Interviewer: How does a nanobody hold on to a surface where greasy side chains lie among charged and polar ones, across both helices and strands? That is the problem at this site on a bacterial PqqD family protein.

The target sequence is: MRILKLSDNVSLKQYQEKYMLFDNLNGNIYKLNRLSYEILLLCDGKSTDEDIINNIINNFAVSTEKAAKDFDDIINTLLDKHYVLNII

The starting nanobody is: QVQLVESGGGLVQAGGSLRLSCAASGRTESLKVMGWFRQAPGKERESVAAIYRSGFMEHYADSVKGRFTISRDNSKNTVYLQMNSLKPEDTAVYYCAASSGFGLVDEEDYLYWGQGTQVTVSS

Predicted structure:
């Protein structure tokens, strides 16, 4: 179980239908798909993995199996880059 | 062991379009990132665009934003670079690269490299 928080060193931005992650330290700008953007909005330092996955299932037309797999791929990548933090 | 094969390069007039393809073969299941670099004569090789396997996150060099689009077909282990509104300064050898790591931008994060395909944009 993880409690996930978006790093203070990145910013999420939306412009029309474009979703972006901004690295405030080095200036890199990354384009995100919508699912990744919504997952990162839910990384609020209070929600667990299960809380976020359940939210995604309820709000997107995806199976539980696919949502969990996509969630794990995205979160593990962003933890490694230190863009998302596990605060426990 | 992974092998990368680029295709789609060629000669095109300024304002034109090209689509590059890079097919990955071998033990591709461990790959997390694929991307495109380019090297013009006398210049250092530079990142152009990169994408994660799932497609969740992409990066583009500032010089190509709005003109180039990277995409991936997981069923074919292939990535594409759609290049629109081409300019003479886009002339370079374009290399496909892949990594099992998480880095998108830095050349040194990429383990596997294609042979390169020439793109020439005439004025």
């Amino acid at each position: 179980m993880r409690i996930l928080k978006l790093s203070d060193n990145v910013s999420l931005k939306q412009y029309q239908e474009k979703y972006m992650l901004f690295d405030n330290l080095n200036g890199n700008i990354y384009k995100l798909n919508r699912l990744s953007y919504e997952i990162l909005l839910l990384c609020d330092g209070k929600s667990t993995d299960e809380d976020i996955i359940n939210n995604i299932i309820n709000n997107f037309a995806v199976s539980t199996e696919k949502a969990a797999k996509d969630f794990d791929d995205i979160i593990n990548t962003l933890l490694d880059k230190h863009y998302v933090l596990n605060i426990i | 062991q992974v092998q990368l094969v680029e295709s789609g390069g060629g000669l095109v007039q300024a304002g034109g379009s090209l689509r590059l393809s890079c097919a990955a073969s071998g033990r591709t299941e461990s790959l997390k990132v694929m991307g495109w670099f380019r090297q013009a004569p006398g210049k250092e090789r530079e990142s152009v665009a990169a994408i994660y396997r799932s497609g969740f996150m992409e990066h583009y060099a500032d010089s190509v934003k709005g003109r180039f689009t990277i995409s991936r077909d997981n069923s074919k282990n292939t990535v594409y670079l759609q290049m629109n509104s081409l300019k003479p300064e886009d002339t370079a050898v374009y290399y496909c690269a892949a990594s099992s790591g998480f880095g998108l931008v830095d050349e040194e994060d990429y383990l596997y490299w294609g042979q390169g395909t020439q793109v020439t944009v005439s004025s």

Designer: Every structure and binding effect here is computed, not measured. Numbering is sequential along each chain, without an antibody scheme. The binder's CDR2 loop meets the target's strand residues Tyr30 to Asn33 and its helical residues Ser36, Ile74, Thr77, Leu78 and Lys81. CDR3 reaches the target's Tyr30, Thr77 and Asp80.

Interviewer: The binder's Met57, in CDR2, lies against the target's Tyr30, Leu32, Leu78 and Lys81. Tighter or looser predicted binding with tryptophan in place of Met57?

Designer: Much looser, with no reliable placement on the target. A flexible methionine probably fits between strand and helix where a broad, rigid ring cannot.

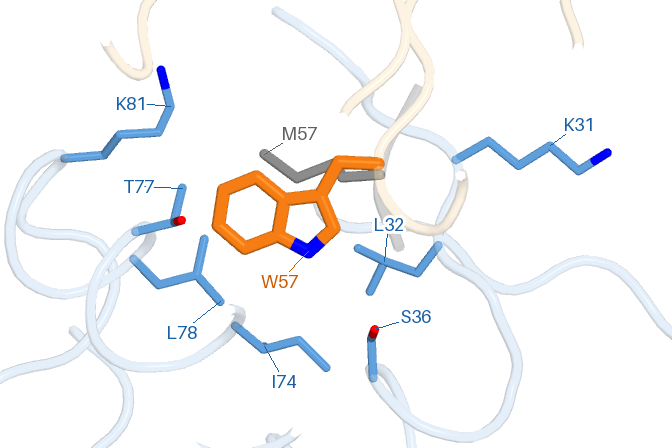
Tryptophan in place of Met57, overlaid on the earlier pose near Leu32, Leu78 and Lys81, with the old side chain gray, the new one orange and target residues blue. Throughout, dashed lines are the polar contacts of just the one model drawn; a bond that most other predictions lack is treated as absent in the text.

Interviewer: The binder's Glu58 rests against the target's Lys31, and their backbones share a hydrogen bond. Might phenylalanine in place of Glu58 be expected to bind more poorly?

Designer: Yes, far more poorly, and the binding arrangement becomes uncertain. An uncharged ring may be a bad exchange for an acid beside lysine.

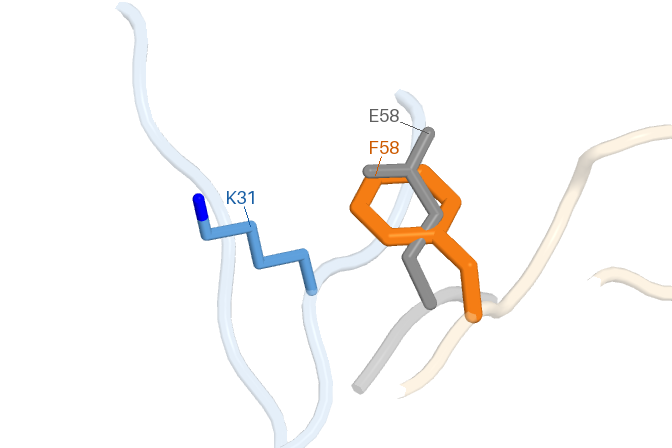
Phenylalanine in place of Glu58, with the target's Lys31.

Interviewer: In CDR3, Leu104 touches the target's Tyr30. Does methionine in place of Leu104 improve predicted affinity?

Designer: Yes, greatly, and this becomes the best design so far. Met104 still touches Tyr30, while the binder's Phe102 gains contact with the target's Lys81 and a backbone hydrogen bond to it. The unbranched chain may let the loop settle closer.

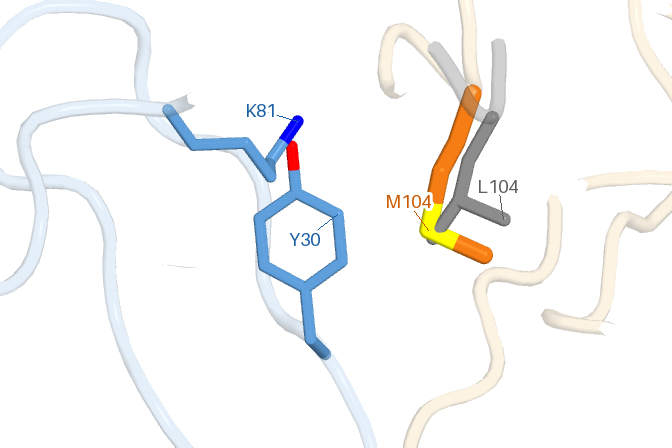
Methionine in place of Leu104, with the target's Tyr30 and Lys81.

Interviewer: With Met104 carried forward, Phe102 meets the target's Thr77, Asp80 and Lys81. Would you expect tryptophan in place of Phe102 to destabilise the complex?

Designer: Yes, severely. Tryptophan keeps only the Thr77 contact and loses the hydrogen bond to Lys81. Its larger ring probably cannot sit as close to the helix.

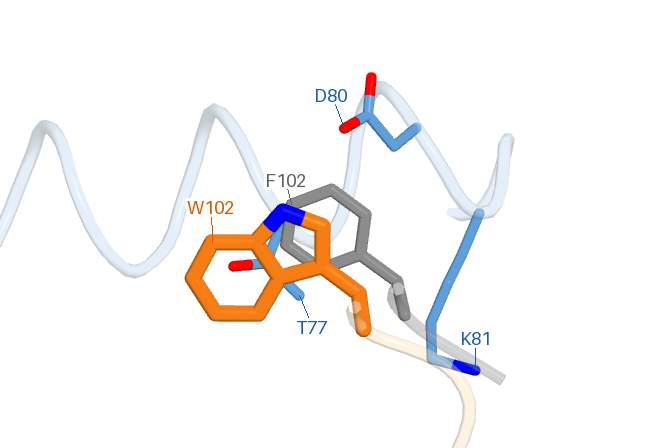
Tryptophan in place of Phe102, with the target's Thr77, Asp80 and Lys81.

Interviewer: Back to Glu58, lying against the target's Lys31. Where does isoleucine in place of Glu58 land relative to the best design so far?

Designer: Below it in predicted binding. The backbone hydrogen bond survives, but the side-chain contact goes. Glutamate's reach and negative charge presumably suit that lysine better.

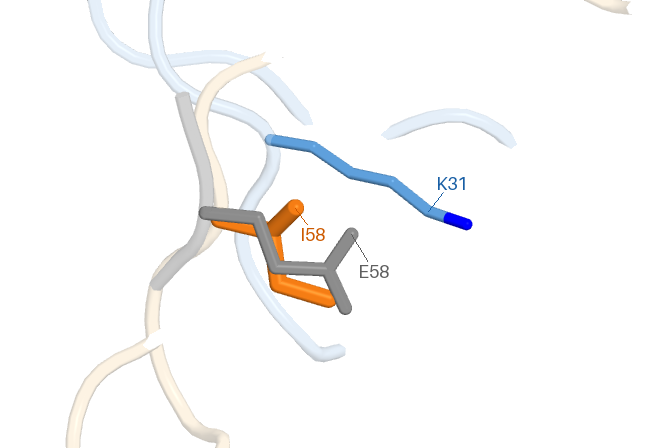
Isoleucine in place of Glu58, with the target's Lys31.

Interviewer: Phe56, in CDR2, nestles against the target's Ser36, Ile74, Thr77 and Leu78 and pairs its backbone with Asn33. Tighter or looser with asparagine in place of Phe56?

Designer: Far looser, by prediction, and no dependable pose emerges. A small amide probably cannot cover the greasy Ile74 and Leu78 as the ring does.

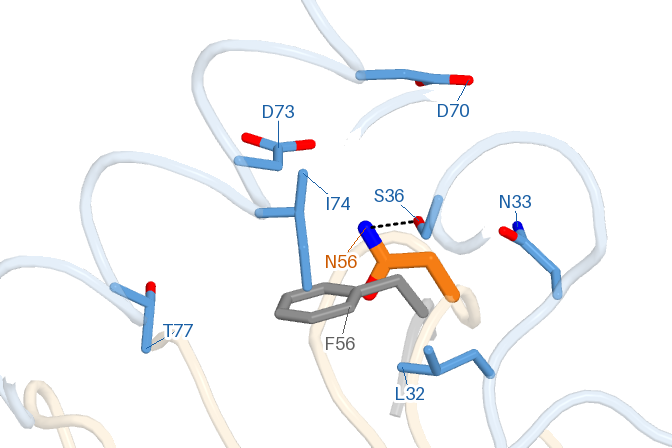
Asparagine in place of Phe56, with the target's Asn33, Ser36, Ile74 and Thr77.

Interviewer: Val105, in CDR3, only grazes the target's Asn28 and Tyr30. Might threonine in place of Val105 be expected to weaken binding?

Designer: Yes, it should. Threonine grazes just Asn28, which the binder's His59 now touches too, and Phe102 loses its hold on the target's Lys81. The shapes are similar, so the added polarity may unsettle CDR3.

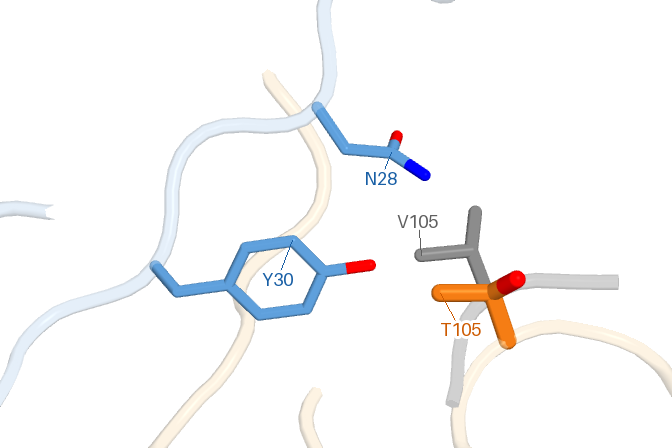
Threonine in place of Val105, with the target's Asn28 and Tyr30.

Interviewer: His59, in CDR2, leans on the target's Tyr30. Does asparagine in place of His59 raise the computed affinity?

Designer: No, it drops sharply. Asparagine keeps the Tyr30 contact and adds a hydrogen bond to the backbone of the target's Ile29, while Phe102 stops resting on Lys81. The contacts hardly explain so large a loss, though a ring may suit Tyr30 better.

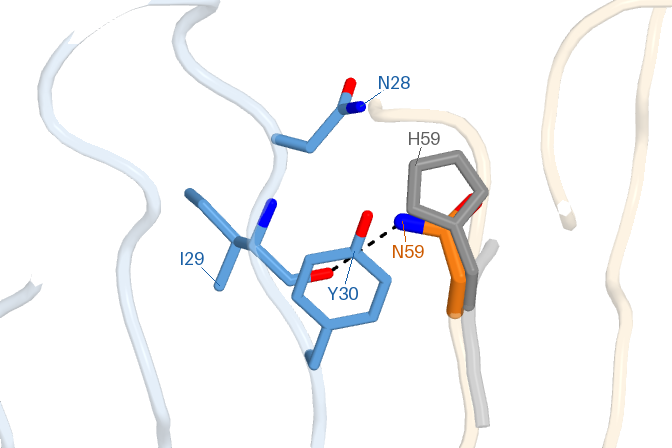
Asparagine in place of His59, with the target's Asn28, Ile29 and Tyr30.

Interviewer: Tyr52, also in CDR2, sits against the target's Thr77. Would you expect phenylalanine in place of Tyr52 to destabilise the complex?

Designer: Yes, it is likely destabilised. The ring still meets Thr77, so the contacts offer no explanation. Removing the hydroxyl may leave this spot too nonpolar.

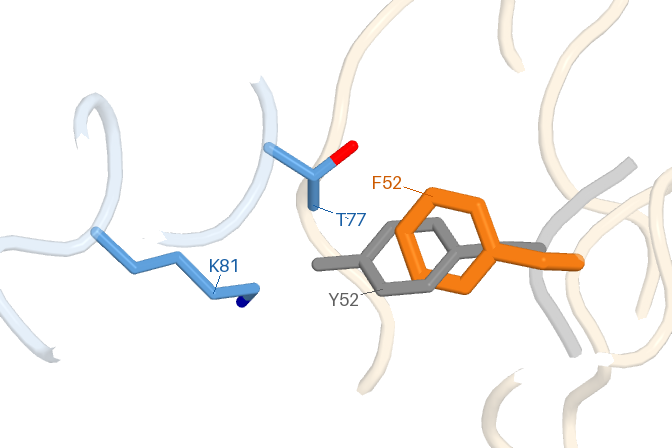
Phenylalanine in place of Tyr52, with the target's Thr77 and Lys81.

Interviewer: Phe56 covers the target's Ser36, Ile74, Thr77 and Leu78. Where does valine in place of Phe56 land?

Designer: Far below the best design so far in predicted binding. The pose shifts: valine keeps the backbone bond to Asn33 but meets the target's Asp70 and Asp73 instead. The binder's Lys32 gains a salt bridge to Asp73, and Tyr52 a hydrogen bond to Thr77, while Met57 and Phe102 lose contacts along the helix. Valine seems too short to anchor the loop, and the new polar bonds do not compensate.

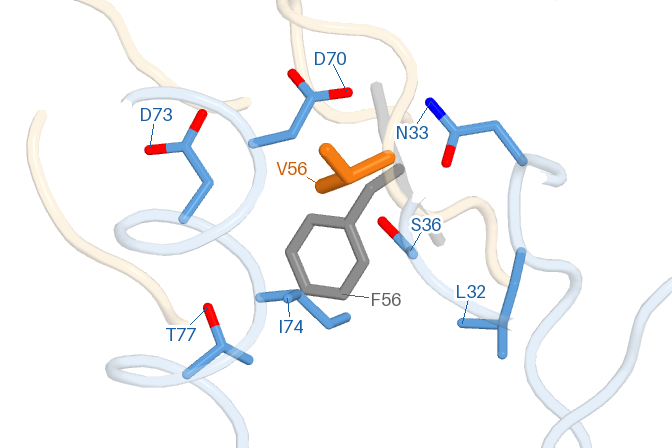
Valine in place of Phe56, with the target's Asn33, Asp70, Asp73 and Ile74.

Interviewer: Gly103, in CDR3, just brushes the target's Lys81. Tighter or looser predicted binding with lysine in place of Gly103?

Designer: Looser. The lysine also just brushes Lys81. Phe56 gains a backbone hydrogen bond to the target's Ser36, but Met57 loses Leu78 and Lys81, and Phe102 loses Thr77. Like charges, or the loss of glycine's flexibility, may be responsible.

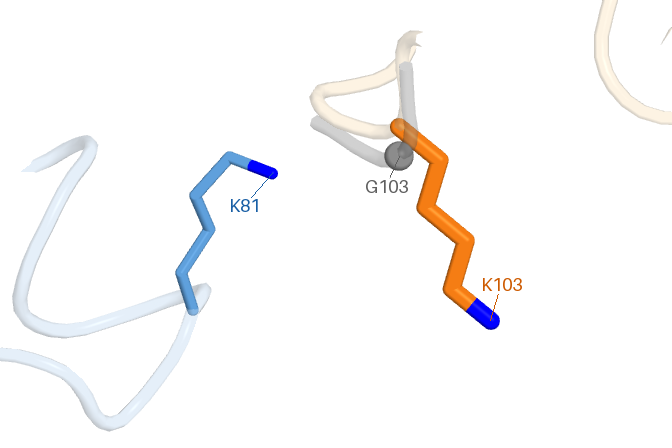
Lysine in place of Gly103, with the target's Lys81.

Interviewer: Take Phe56 again, against the target's Ile74 and Leu78. Might aspartate in place of Phe56 be expected to bind more poorly?

Designer: Yes, much more poorly, with no trustworthy pose. Burying a charge against those hydrocarbons is probably costly, and the ring's coverage is gone.

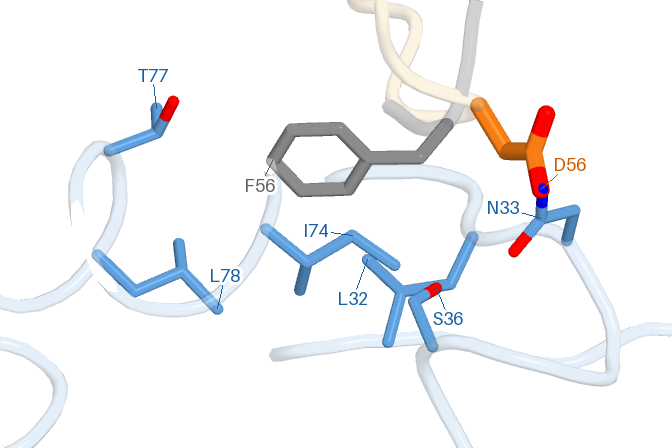
Aspartate in place of Phe56, overlaid on the earlier pose near the target's Ser36, Ile74, Thr77 and Leu78.

Interviewer: Glu58 meets the target's Lys31 through both backbone and side chain. Does tyrosine in place of Glu58 improve predicted affinity?

Designer: No, it falls steeply, and the binder's position is unresolved. As with phenylalanine, a bulky ring probably disturbs the strand pairing, and a hydroxyl does not replace the charge.

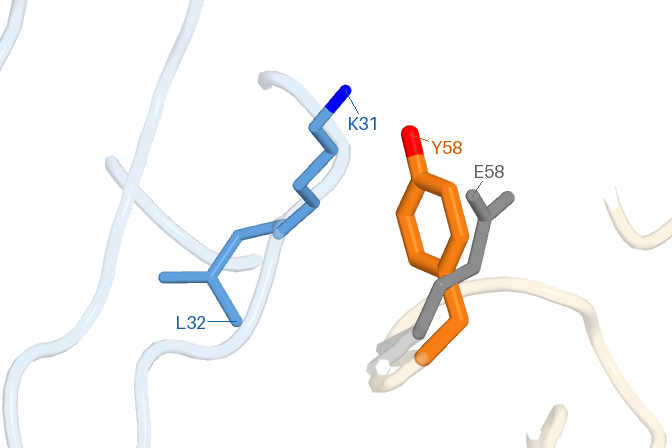
Tyrosine in place of Glu58, with the target's Lys31 and Leu32.

Interviewer: Phe102 touches the target's Thr77, Asp80 and Lys81. Would you expect glutamine in place of Phe102 to destabilise the complex?

Designer: No, stability likely stays about the same, so phenylalanine remains. Glutamine keeps Thr77, Asp80 and the backbone bond to Lys81, though it no longer rests against that lysine. His59 gains the target's Asn28. This position apparently does not need a ring.

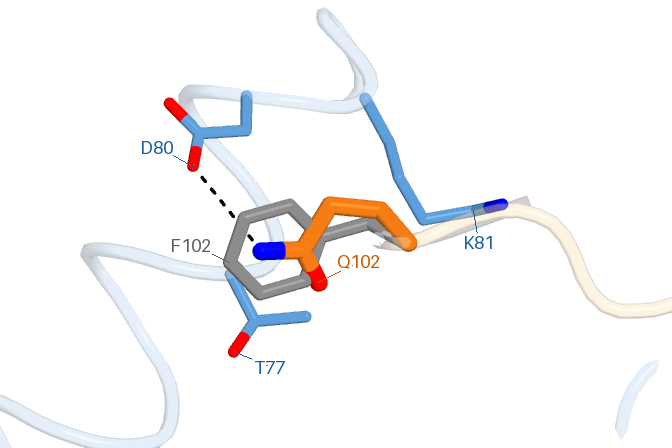
Glutamine in place of Phe102, with the target's Thr77, Asp80 and Lys81.

Interviewer: Return to Tyr52, which rests on the target's Thr77. Where does asparagine in place of Tyr52 land against the best design so far?

Designer: Above it in predicted binding, so this mutation joins Met104. Asparagine scarcely reaches Thr77, but its neighbours gain: Ser54 hydrogen-bonds to the target's Asp73, Phe56 touches Asp73 too, and Met57 reaches the target's Tyr83. A small polar residue may let CDR2 seat more closely than either ring does.

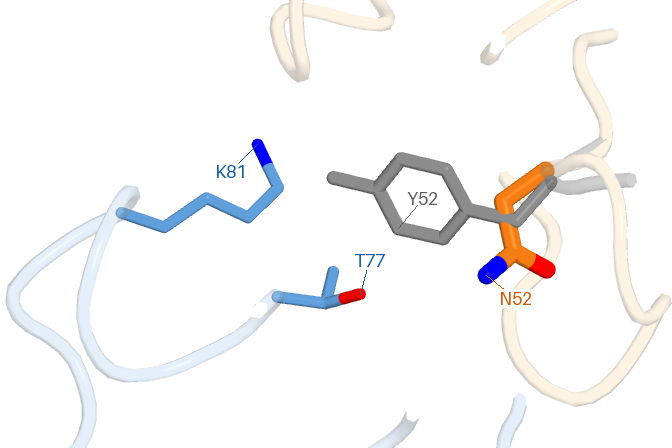
Asparagine in place of Tyr52, with the target's Thr77 and Lys81.

Interviewer: The binder's Ser54 now has that hydrogen bond to the target's Asp73. Tighter or looser with glutamate in place of Ser54?

Designer: Neither, really, in the prediction, and serine stays. Glutamate touches Asp73, bringing like charges together, and Phe56 loses its contact there. The contacts do not explain why this costs so little.

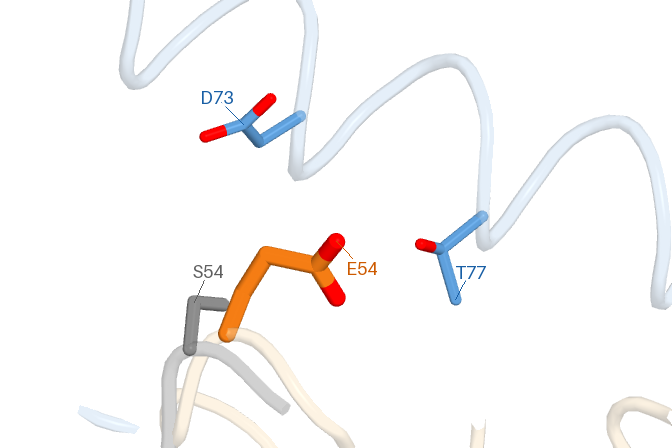
Glutamate in place of Ser54, with the target's Asp73 and Thr77.

Interviewer: In the best design so far, Phe102 touches the target's Thr77 and Asp80, and its backbone bonds to Lys81. Might asparagine in place of Phe102 be expected to bind more poorly?

Designer: No, it should bind better, and it is carried forward. Asparagine lies against Thr77 and Lys81, keeps the backbone bond and adds a hydrogen bond to Asp80. Its short amide seems well placed for that acid, whereas the longer glutamine made no such bond.

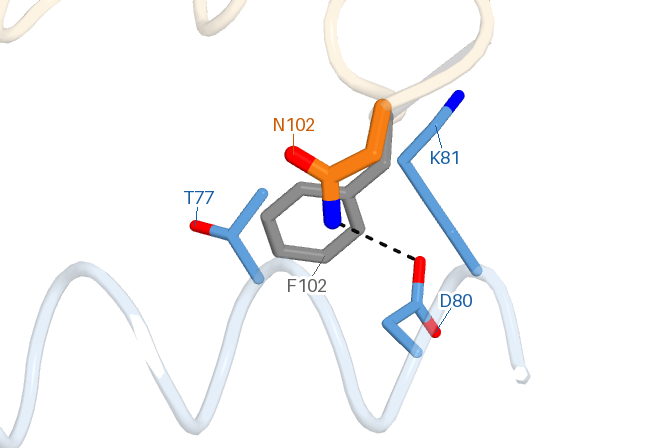
Asparagine in place of Phe102, with the target's Thr77, Asp80 and Lys81.

Interviewer: So Asn102 engages the target's Thr77, Asp80 and Lys81. Does leucine in place of Asn102 improve computed affinity?

Designer: No, it drops. Leucine touches Asp80 and Lys81 and keeps the backbone bond, but loses Thr77 and the hydrogen bond to Asp80. Phe56 also loses Asp73. With the sizes so similar, the amide's polarity is probably what matters.

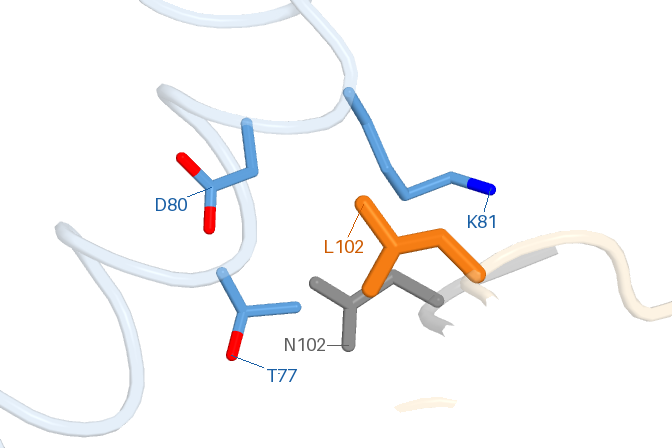
Leucine in place of Asn102, with the target's Thr77, Asp80 and Lys81.

Interviewer: Phe56 now spans the target's Ser36, Asp73, Ile74, Thr77 and Leu78. Would you expect isoleucine in place of Phe56 to destabilise the complex?

Designer: Yes, greatly. Isoleucine keeps the backbone bond and touches Asn33, Asp73 and Ile74, but misses Ser36, Thr77 and Leu78. Met57 loses Tyr83, and Glu58 no longer rests on Lys31. Being greasy seems insufficient without the ring's reach and flat shape.

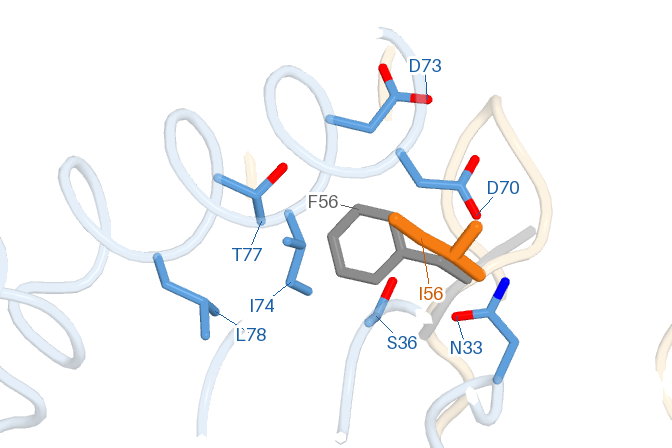
Isoleucine in place of Phe56, with the target's Asn33, Asp73, Ile74 and Leu78.

Interviewer: Which design is best overall?

Designer: The one with asparagine in place of both Tyr52 and Phe102, and methionine in place of Leu104. It is predicted to bind far better than the start, with a confidently modelled interface.

Its sequence is: QVQLVESGGGLVQAGGSLRLSCAASGRTESLKVMGWFRQAPGKERESVAAINRSGFMEHYADSVKGRFTISRDNSKNTVYLQMNSLKPEDTAVYYCAASSGNGMVDEEDYLYWGQGTQVTVSS

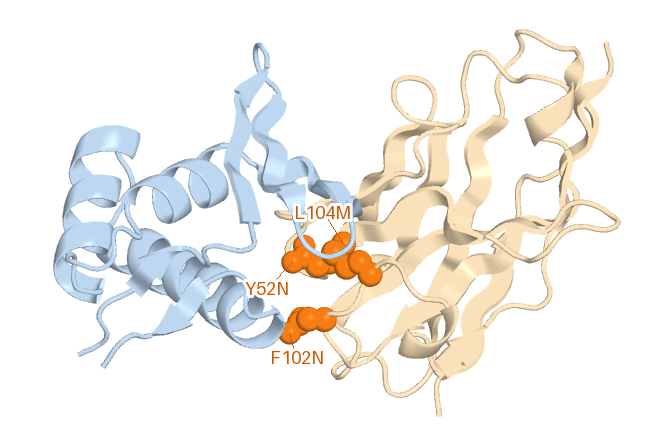
The final complex, with the target pale blue, the binder pale orange and the side chains that differ from the start as orange spheres.

Interviewer: What does this target want from a binder?

Designer: The predictions favor a CDR2 core whose backbone pairs with the target's Lys31 and Asn33. It carries phenylalanine at 56 over Ile74 and Leu78, flexible methionine at 57 between strand and helix, glutamate at 58 beside Lys31, and histidine at 59 against Tyr30. Around that core they favor small polar residues: asparagine at 52, and asparagine at 102 to bond with the target's Asp80. Position 54 accepts serine or glutamate. CDR3 does best with glycine at 103, methionine at 104 against Tyr30, and valine at 105.

They argue against smaller side chains at 56, whether greasy or polar, tryptophan at 57 or 102, rings at 58, and lysine beside the target's Lys81. A new hydrogen bond is not expected to make up for disturbing the core.